The target is the TY-Chap central domain-containing protein from Symbiobacterium.

Target sequence: MNKAEMYYEYLKEEGYVPRYDSDGDIVFKVEGLTYLLFASEDDEPFFRLCLPNIWKVESAAERERALAAACRVNAEIKVVKLHLVEDNVWASVEMLIDPPEGFKPVFDRALKIVRLGAERFVSYMNTPVQ

Starting binder: SWESLSESEKNLIMGSPAEKEKIKSKERRFDEILEEAIKKAGAKVSPEERKKWFALQSQFADEFDELLDEENQ

Predicted starting complex, target first:
Amino acid sequence: MNKAEMYYEYLKEEGYVPRYDSDGDIVFKVEGLTYLLFASEDDEPFFRLCLPNIWKVESAAERERALAAACRVNAEIKVVKLHLVEDNVWASVEMLIDPPEGFKPVFDRALKIVRLGAERFVSYMNTPVQ
Amino acid sequence: SWESLSESEKNLIMGSPAEKEKIKSKERRFDEILEEAIKKAGAKVSPEERKKWFALQSQFADEFDELLDEENQ
Repeated sequence: MNKAEMYYEYLKEEGYVPRYDSDGDIVFKVEGLTYLLFASEDDEPFFRLCLPNIWKVESAAERERALAAACRVNAEIKVVKLHLVEDNVWASVEMLIDPPEGFKPVFDRALKIVRLGAERFVSYMNTPVQ
Repeated sequence: SWESLSESEKNLIMGSPAEKEKIKSKERRFDEILEEAIKKAGAKVSPEERKKWFALQSQFADEFDELLDEENQ
């Protein structure tokens, strides 16, 4: 059973409804949000769970605000990183887990962490400091 | 030092060029799927509403999922 199949079966067992995307990575929805779980076999210990495209940046000024908010969240919450991918902000939990099955006991915490990171980032963007 | 690492080791640390391009491609697809979901629903979304991604994704979740499934066909 490869990593993608292991993730998919675990998500099914836990009551999620996982789907493969066109790259063979896994998407699933929780409370209206679509999560992305990367399942690449190139780096077997690497676990990456994301909320993609949580904020679209449309100007240089907005980019500076988003970078400041991301840095703030990254300092406040363990494990999660808020970062840009092109014009969108992503929230990602990235861990090195060996053996790969070790993701199971920490998955629920990782899911909560990535969502909290995304929510806090959005809260900071909607509450200008100035 | 960085110079002493093999290309394989550098890819494990940085992500391979192919992995980076895949991430950029996913960003474009999610963006396109959301925009198409809004359009398919016949909705008008203000600029302020577009900034609240969580609410927007949740509002169009069914359309978003349908379009995502179509891409996997």

None of these binders has been made or tested, so all structures and outcomes are predictions.

Trial 1 makes the binder replacements E27W, F54V and A61Y. E27 hydrogen-bonds to target N88, F54 covers a patch including target L33, I54 and V122, and A61 meets target K29. Together they are predicted to be harmless, and the starting design remains the parent for further changes. W27 hydrogen-bonds to target D87 and Y61 reaches target G32, perhaps offsetting the smaller footprint of V54.

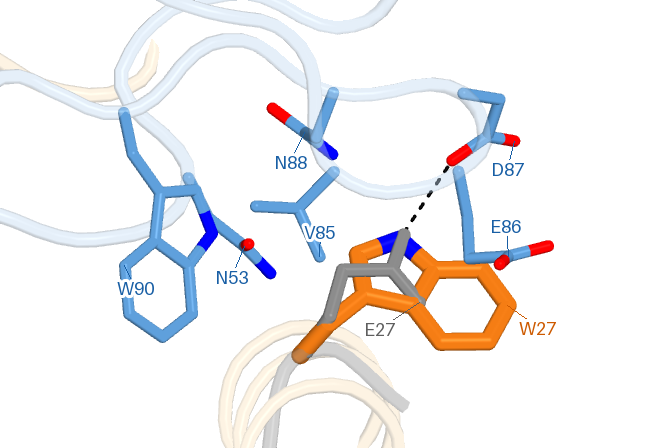
E27W beside target V85, D87 and N88, with the old side chain gray, the new one orange and target residues blue. These views use one predicted model apiece and draw its polar contacts as dashes; the text follows the consensus of the predictions, so the two can differ.

Trial 2 combines K24N, W53S and L68V, where the old residues contact target E86, N53 and V27, respectively. The modelled interface improves, and this becomes the parent. N24 trades a salt bridge for a hydrogen bond, S53 rests on target I54, and V68 loses most of its packing. Removing the bulky tryptophan may allow the new backbone hydrogen bond between binder K51 and target K56.

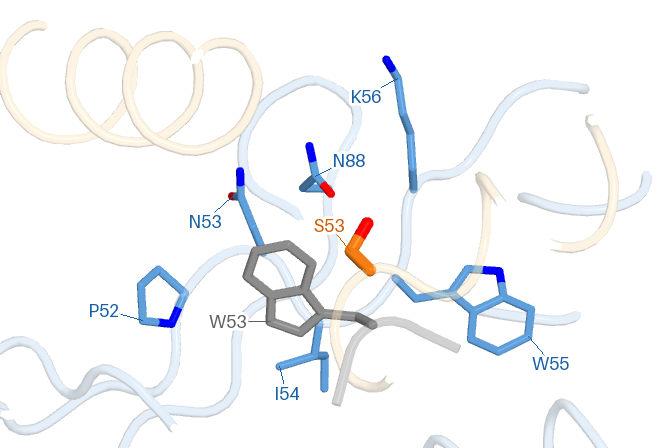
W53S near target N53, I54 and K56.

Trial 3 pairs E19R, near target D42, with I23L, against target F38, V85 and W90. The pair is predicted to be very harmful. R19 forms a salt bridge with target E41 but approaches target R48, while L23 loses target V85. Repulsion between the arginines is a plausible cause.

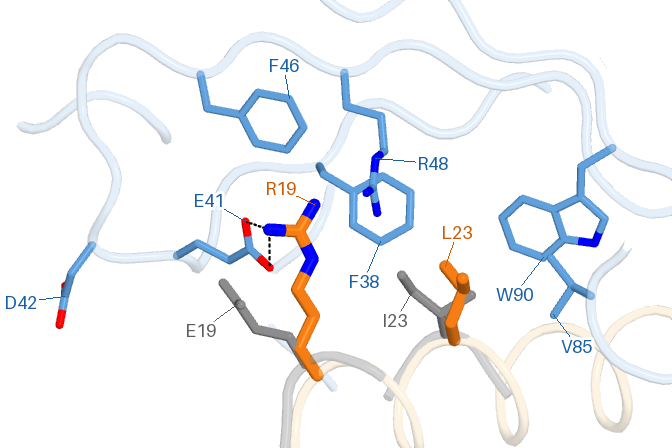
I23L and E19R with target F38, E41, R48 and W90.

Trial 4 introduces K26F, K52Y and Q57F. K26 forms salt bridges with target D21, D23 and D25, K52 touches target W55, and Q57 hydrogen-bonds to the backbone of target N53. The set is predicted to destabilize the complex greatly. All the rings find packing, but F26 cannot balance the aspartates' charge, probably the main cost.

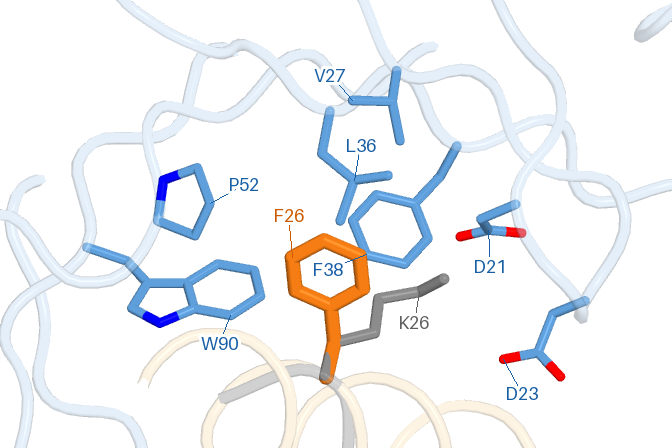
K26F among target D21, D23, L36 and W90.

Trial 5 revisits the same aspartate and backbone contacts with K26Q and Q57L. It comes out behind in the prediction. Q26 hydrogen-bonds to target D21 but forms no salt bridges, and L57 only grazes the target. Polarity alone seems a poor substitute for charge at binder position 26, although Q57L may share the blame.

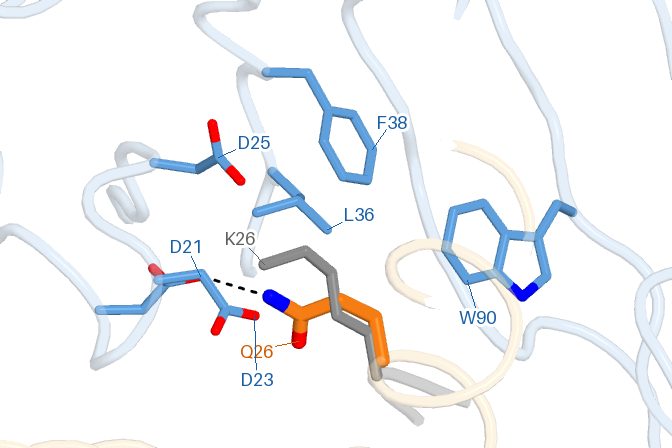
K26Q facing target D21, D23 and D25.

Trial 6 makes I23E and D31L. I23 lies on the target's F38, V85 and W90 patch, and D31 pairs with target K56. The modelled interface deteriorates sharply. E23 gains a salt bridge to target R48 but leaves F38, while L31 merely leans on target K56. Partly burying an acid and losing the D31 ion pair could both be costly.

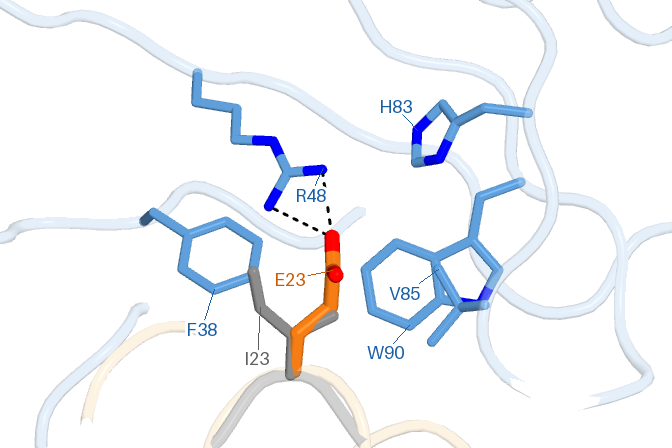
I23E with target F38, R48, V85 and W90.

Trial 7 tries I23L on that patch with K51E, whose lysine pairs with target E62. The prediction is essentially unchanged, and the parent stays. E51 faces a like charge but keeps its packing on target W55 and its backbone bond to target K56, which may matter more. L23 appears tolerable, pointing to E19R as the problem in trial 3.

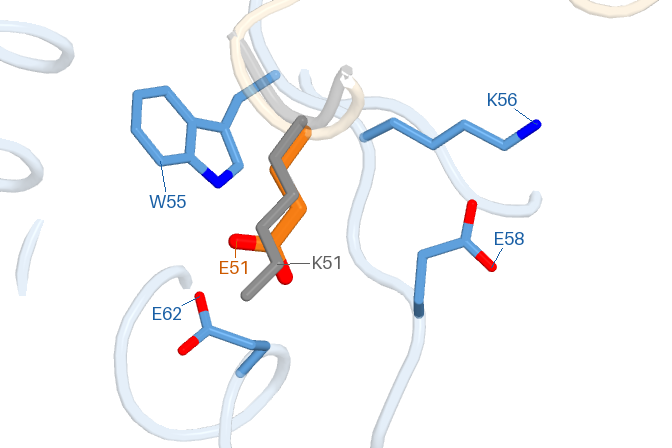
K51E near target W55, K56 and E62.

Trial 8 brings E27L, D31I and D65T. E27 hydrogen-bonds to target N88, while D31 and D65 pair with target K56 and K29. The result is computed to be highly unfavorable. L27 and T65 still pack, and I31 makes little contact. Losing those polar interactions together probably explains the drop.

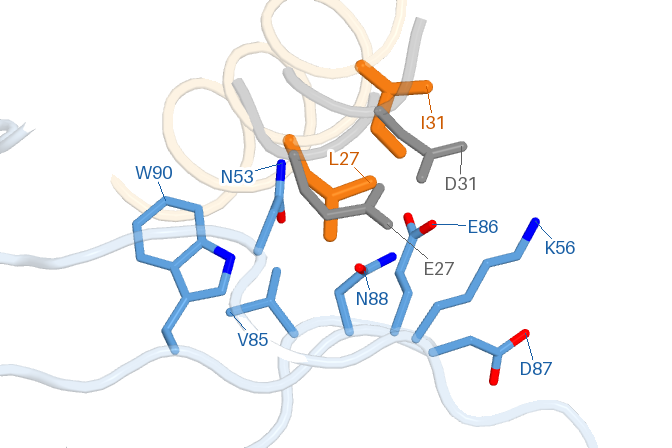
E27L and D31I beside target N53, K56 and N88.

Trial 9 joins E27I, again at target N88, with F54E, on the patch around target L33 and V122. It falls far behind in the prediction. I27 loses the N88 hydrogen bond, and E54 puts an acid on a largely nonpolar surface beside target E119, likely adding repulsion to the cost of shedding water.

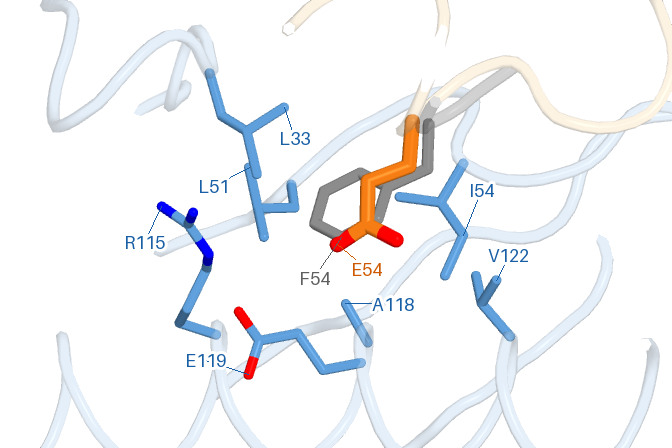
F54E among target L33, I54, E119 and V122.

Trial 10 makes F30V, D31N and R50Q. F30 rests on target P52 and N53, D31 pairs with target K56, and R50 sits near that same lysine. The set is predicted to be very harmful. V30 keeps its partners, N31 hydrogen-bonds to target N53 instead, and Q50 hardly meets the target. The missing salt bridge or the smaller side chain at binder position 30 may be responsible.

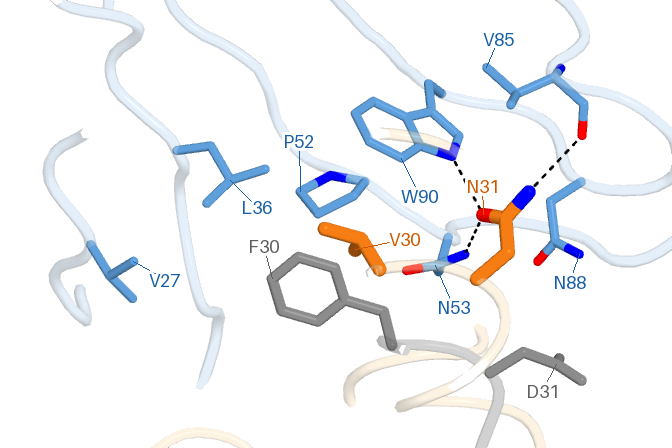
F30V and D31N with target P52, N53 and N88.

Trial 11 combines E27Y, R29T, K51A and D69Y. E27 hydrogen-bonds to target N88, and the others form salt bridges with target D23, E62 and R19, respectively. The modelled interface deteriorates. T29 loses steady contact, and the packing retained by the rest apparently cannot make up for those polar interactions.

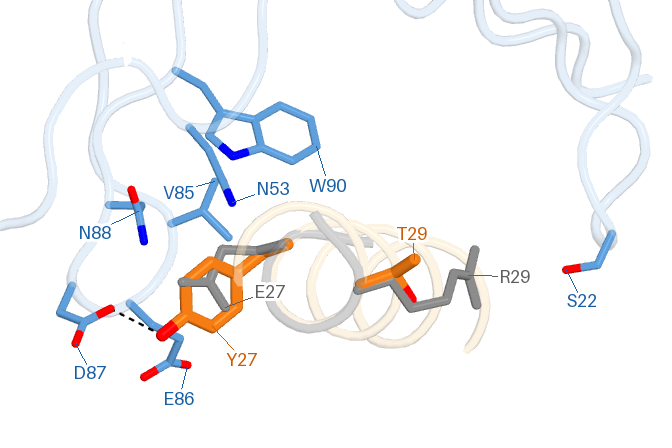
E27Y and R29T near target S22, V85 and N88.

Trial 12 makes K52N and S53G, where a binder loop enters the fourth helix against target W55 and I54. The pair is predicted to be helpful and is carried forward. N52 stays on target W55, and G53 forms a backbone hydrogen bond with target I54. Glycine's conformational freedom may let the main chains fit together better.

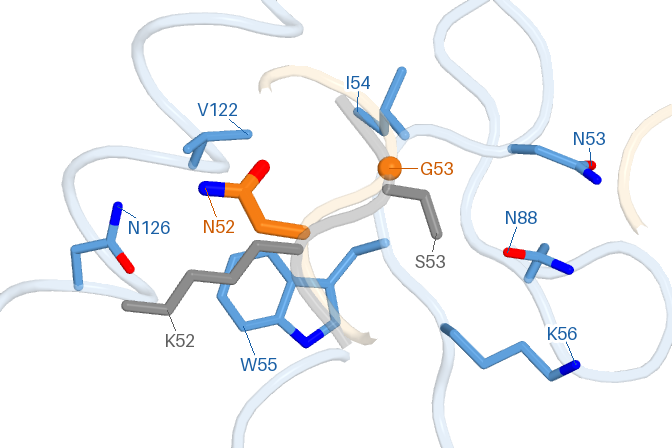
S53G and K52N alongside target I54 and W55.

Trial 13 introduces E27Q, N52S and N72A. E27 hydrogen-bonds to target D87 and N88, N52 touches target W55, and N72 bonds to the backbone of target Y20 and S22. The set is computed to be unfavorable. Q27 exchanges target D87 for E86, S52 keeps its contact, and A72 loses the backbone bonds, which may account for part of the cost.

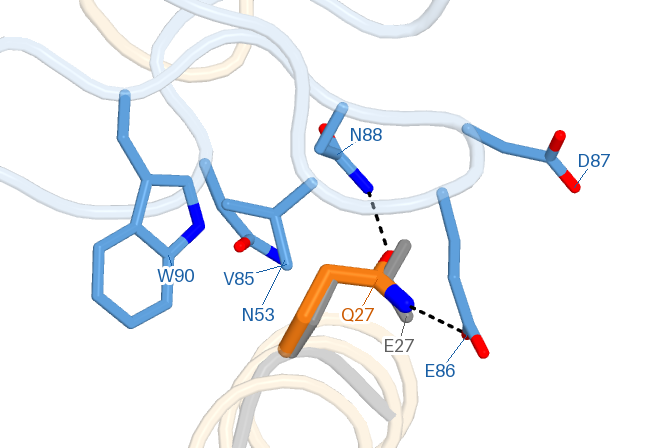
E27Q beside target E86, D87 and N88.

Trial 14 makes I23K, on the patch around target W90, and D69N, at a salt bridge with target R19. The pair is predicted to be harmless but is not kept. K23 still packs against target V85 and W90, presumably through its hydrocarbon stem, yet nears target R48, and N69 loses the bridge. The contacts do not explain this tolerance.

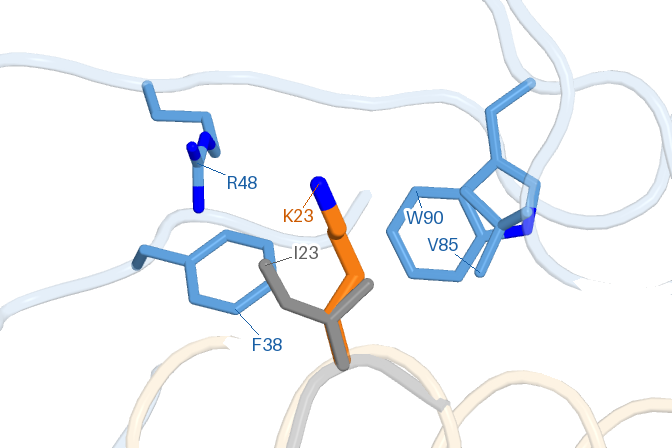
I23K with target R48, V85 and W90.

Trial 15 pairs S58K with D69E. S58 only brushes target G32 and L33, and D69 pairs with target R19. The outcome is computed to be neutral, so the parent stands. K58 gains packing on target L33, apparently worth little here, and E69 preserves the salt bridge.

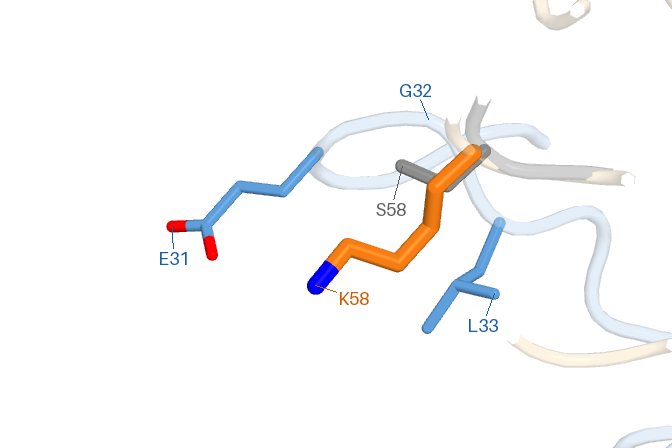
S58K near target E31, G32 and L33.

Trial 16 combines K51R, G53L, F54I and N72Y. K51 pairs with target E62, G53 bonds to target I54, F54 covers the patch around target V122, and N72 bonds to target Y20 and S22. The set is predicted to destabilize the complex. R51 keeps its partners and L53 adds packing, but binder I54 no longer reaches target E119 or V122, and Y72 loses the hydrogen bonds. These losses, or giving up glycine's flexibility, could contribute.

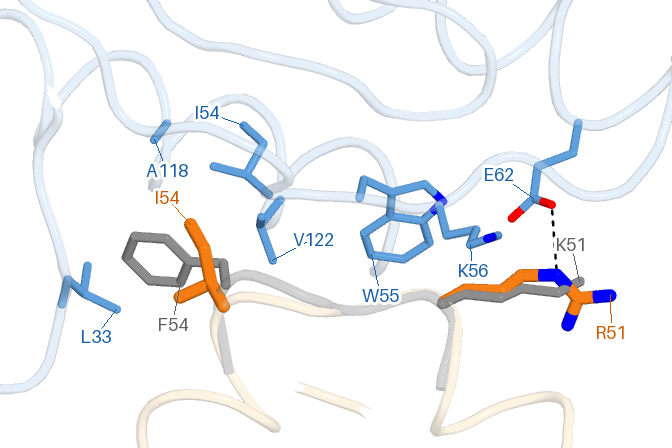
F54I and K51R with target L33, W55, E62 and V122.

Trial 17 makes F30Y, F54Y, S58K and V68L. F30 lies on target T34, P52 and N53, F54 reaches target E119 and V122, and S58 and V68 scarcely meet target L33 and V27. The design comes out ahead in the prediction and becomes the parent. Y54 keeps its packing and adds a hydrogen bond to target E119, K58 and L68 settle onto target L33 and V27, and Y30 leaves target T34. Given trial 15, the gain more likely involves a tyrosine or the restored leucine than K58 alone.

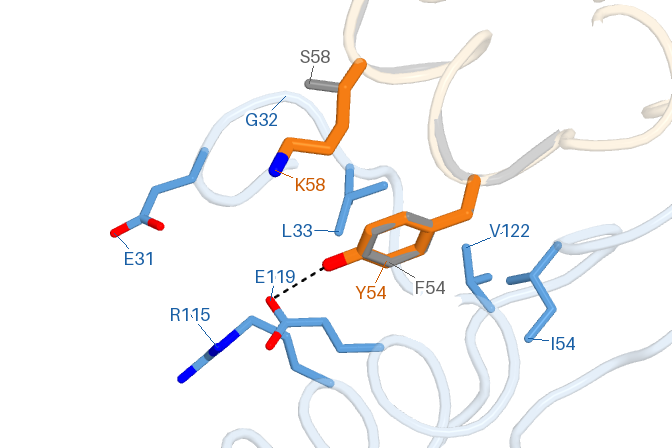
F54Y and S58K among target L33, E119 and V122.

Trial 18 tries N52S, G53R and Y54L, where the old residues contact target W55, I54 and E119, respectively. The modelled interface deteriorates. S52 and L54 keep their packing, but the hydrogen bond to target E119 disappears, and R53 brings positive charge close to target K56. Either change could explain the decline.

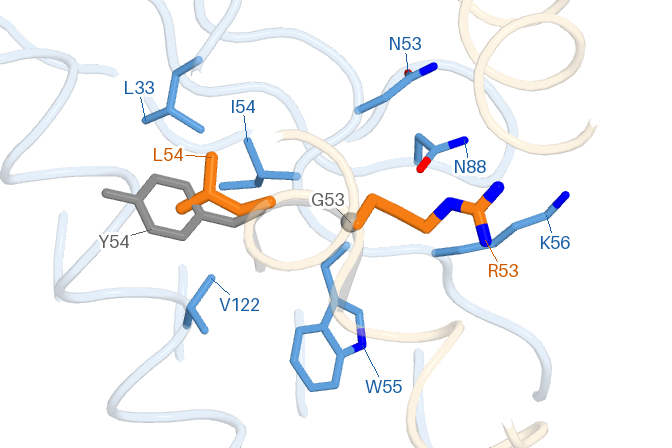
Y54L and G53R near target I54, K56 and V122.

Trial 19 makes Y30M, D31Q, K58T and A61N. Y30 rests on target P52 and N53, D31 pairs with target K56, and K58 and A61 touch target L33 and G32. The set is predicted to be harmful. M30 still packs and N61 hydrogen-bonds to target K29, but T58 makes little contact. Q31 offers hydrogen bonds without the salt bridge, again suggesting that the charge matters.

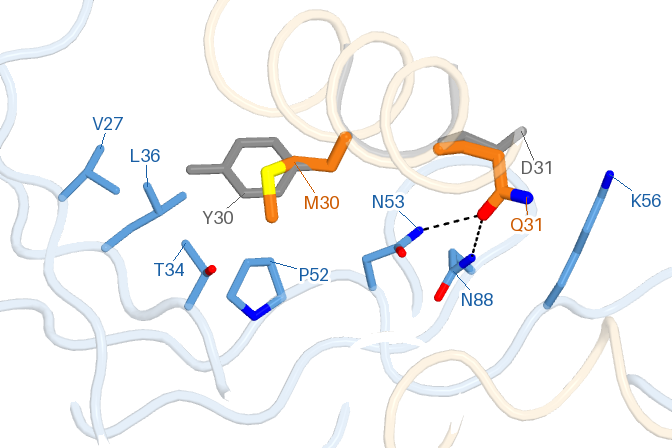
Y30M and D31Q with target P52, N53 and K56.

The best design is that of trial 17, predicted to be far better than the start. It carries K24N, F30Y, K52N, W53G, F54Y and S58K, with position 68 back to leucine.

Final binder: SWESLSESEKNLIMGSPAEKEKINSKERRYDEILEEAIKKAGAKVSPEERKNGYALQKQFADEFDELLDEENQ

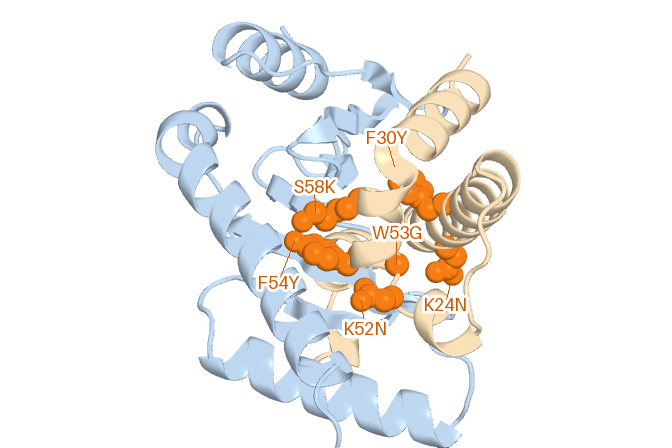
The final complex, with the target pale blue, the binder pale orange and side chains that differ from the start as orange spheres.

Because replacements always come in groups, preferences at single positions are inferences. On the binder's second helix, the predictions favor complementary charges: lysine at 26 for target D21, D23 and D25, and aspartate at 31 for target K56. Binder position 23 suits a side chain with enough hydrocarbon to lie on target W90, and 30 suits an aromatic ring. Glutamate is the safest choice at binder position 27, although tryptophan is tolerated in one combination.

On the binder's fourth helix, the predictions favor glycine at 53 against the target backbone, tyrosine at 54 to cover the nonpolar patch and reach target E119, and perhaps leucine at 68 for target V27. They argue against arginine at binder positions 19 or 53, acids at 23 or 54, and neutral residues at 26 or 31.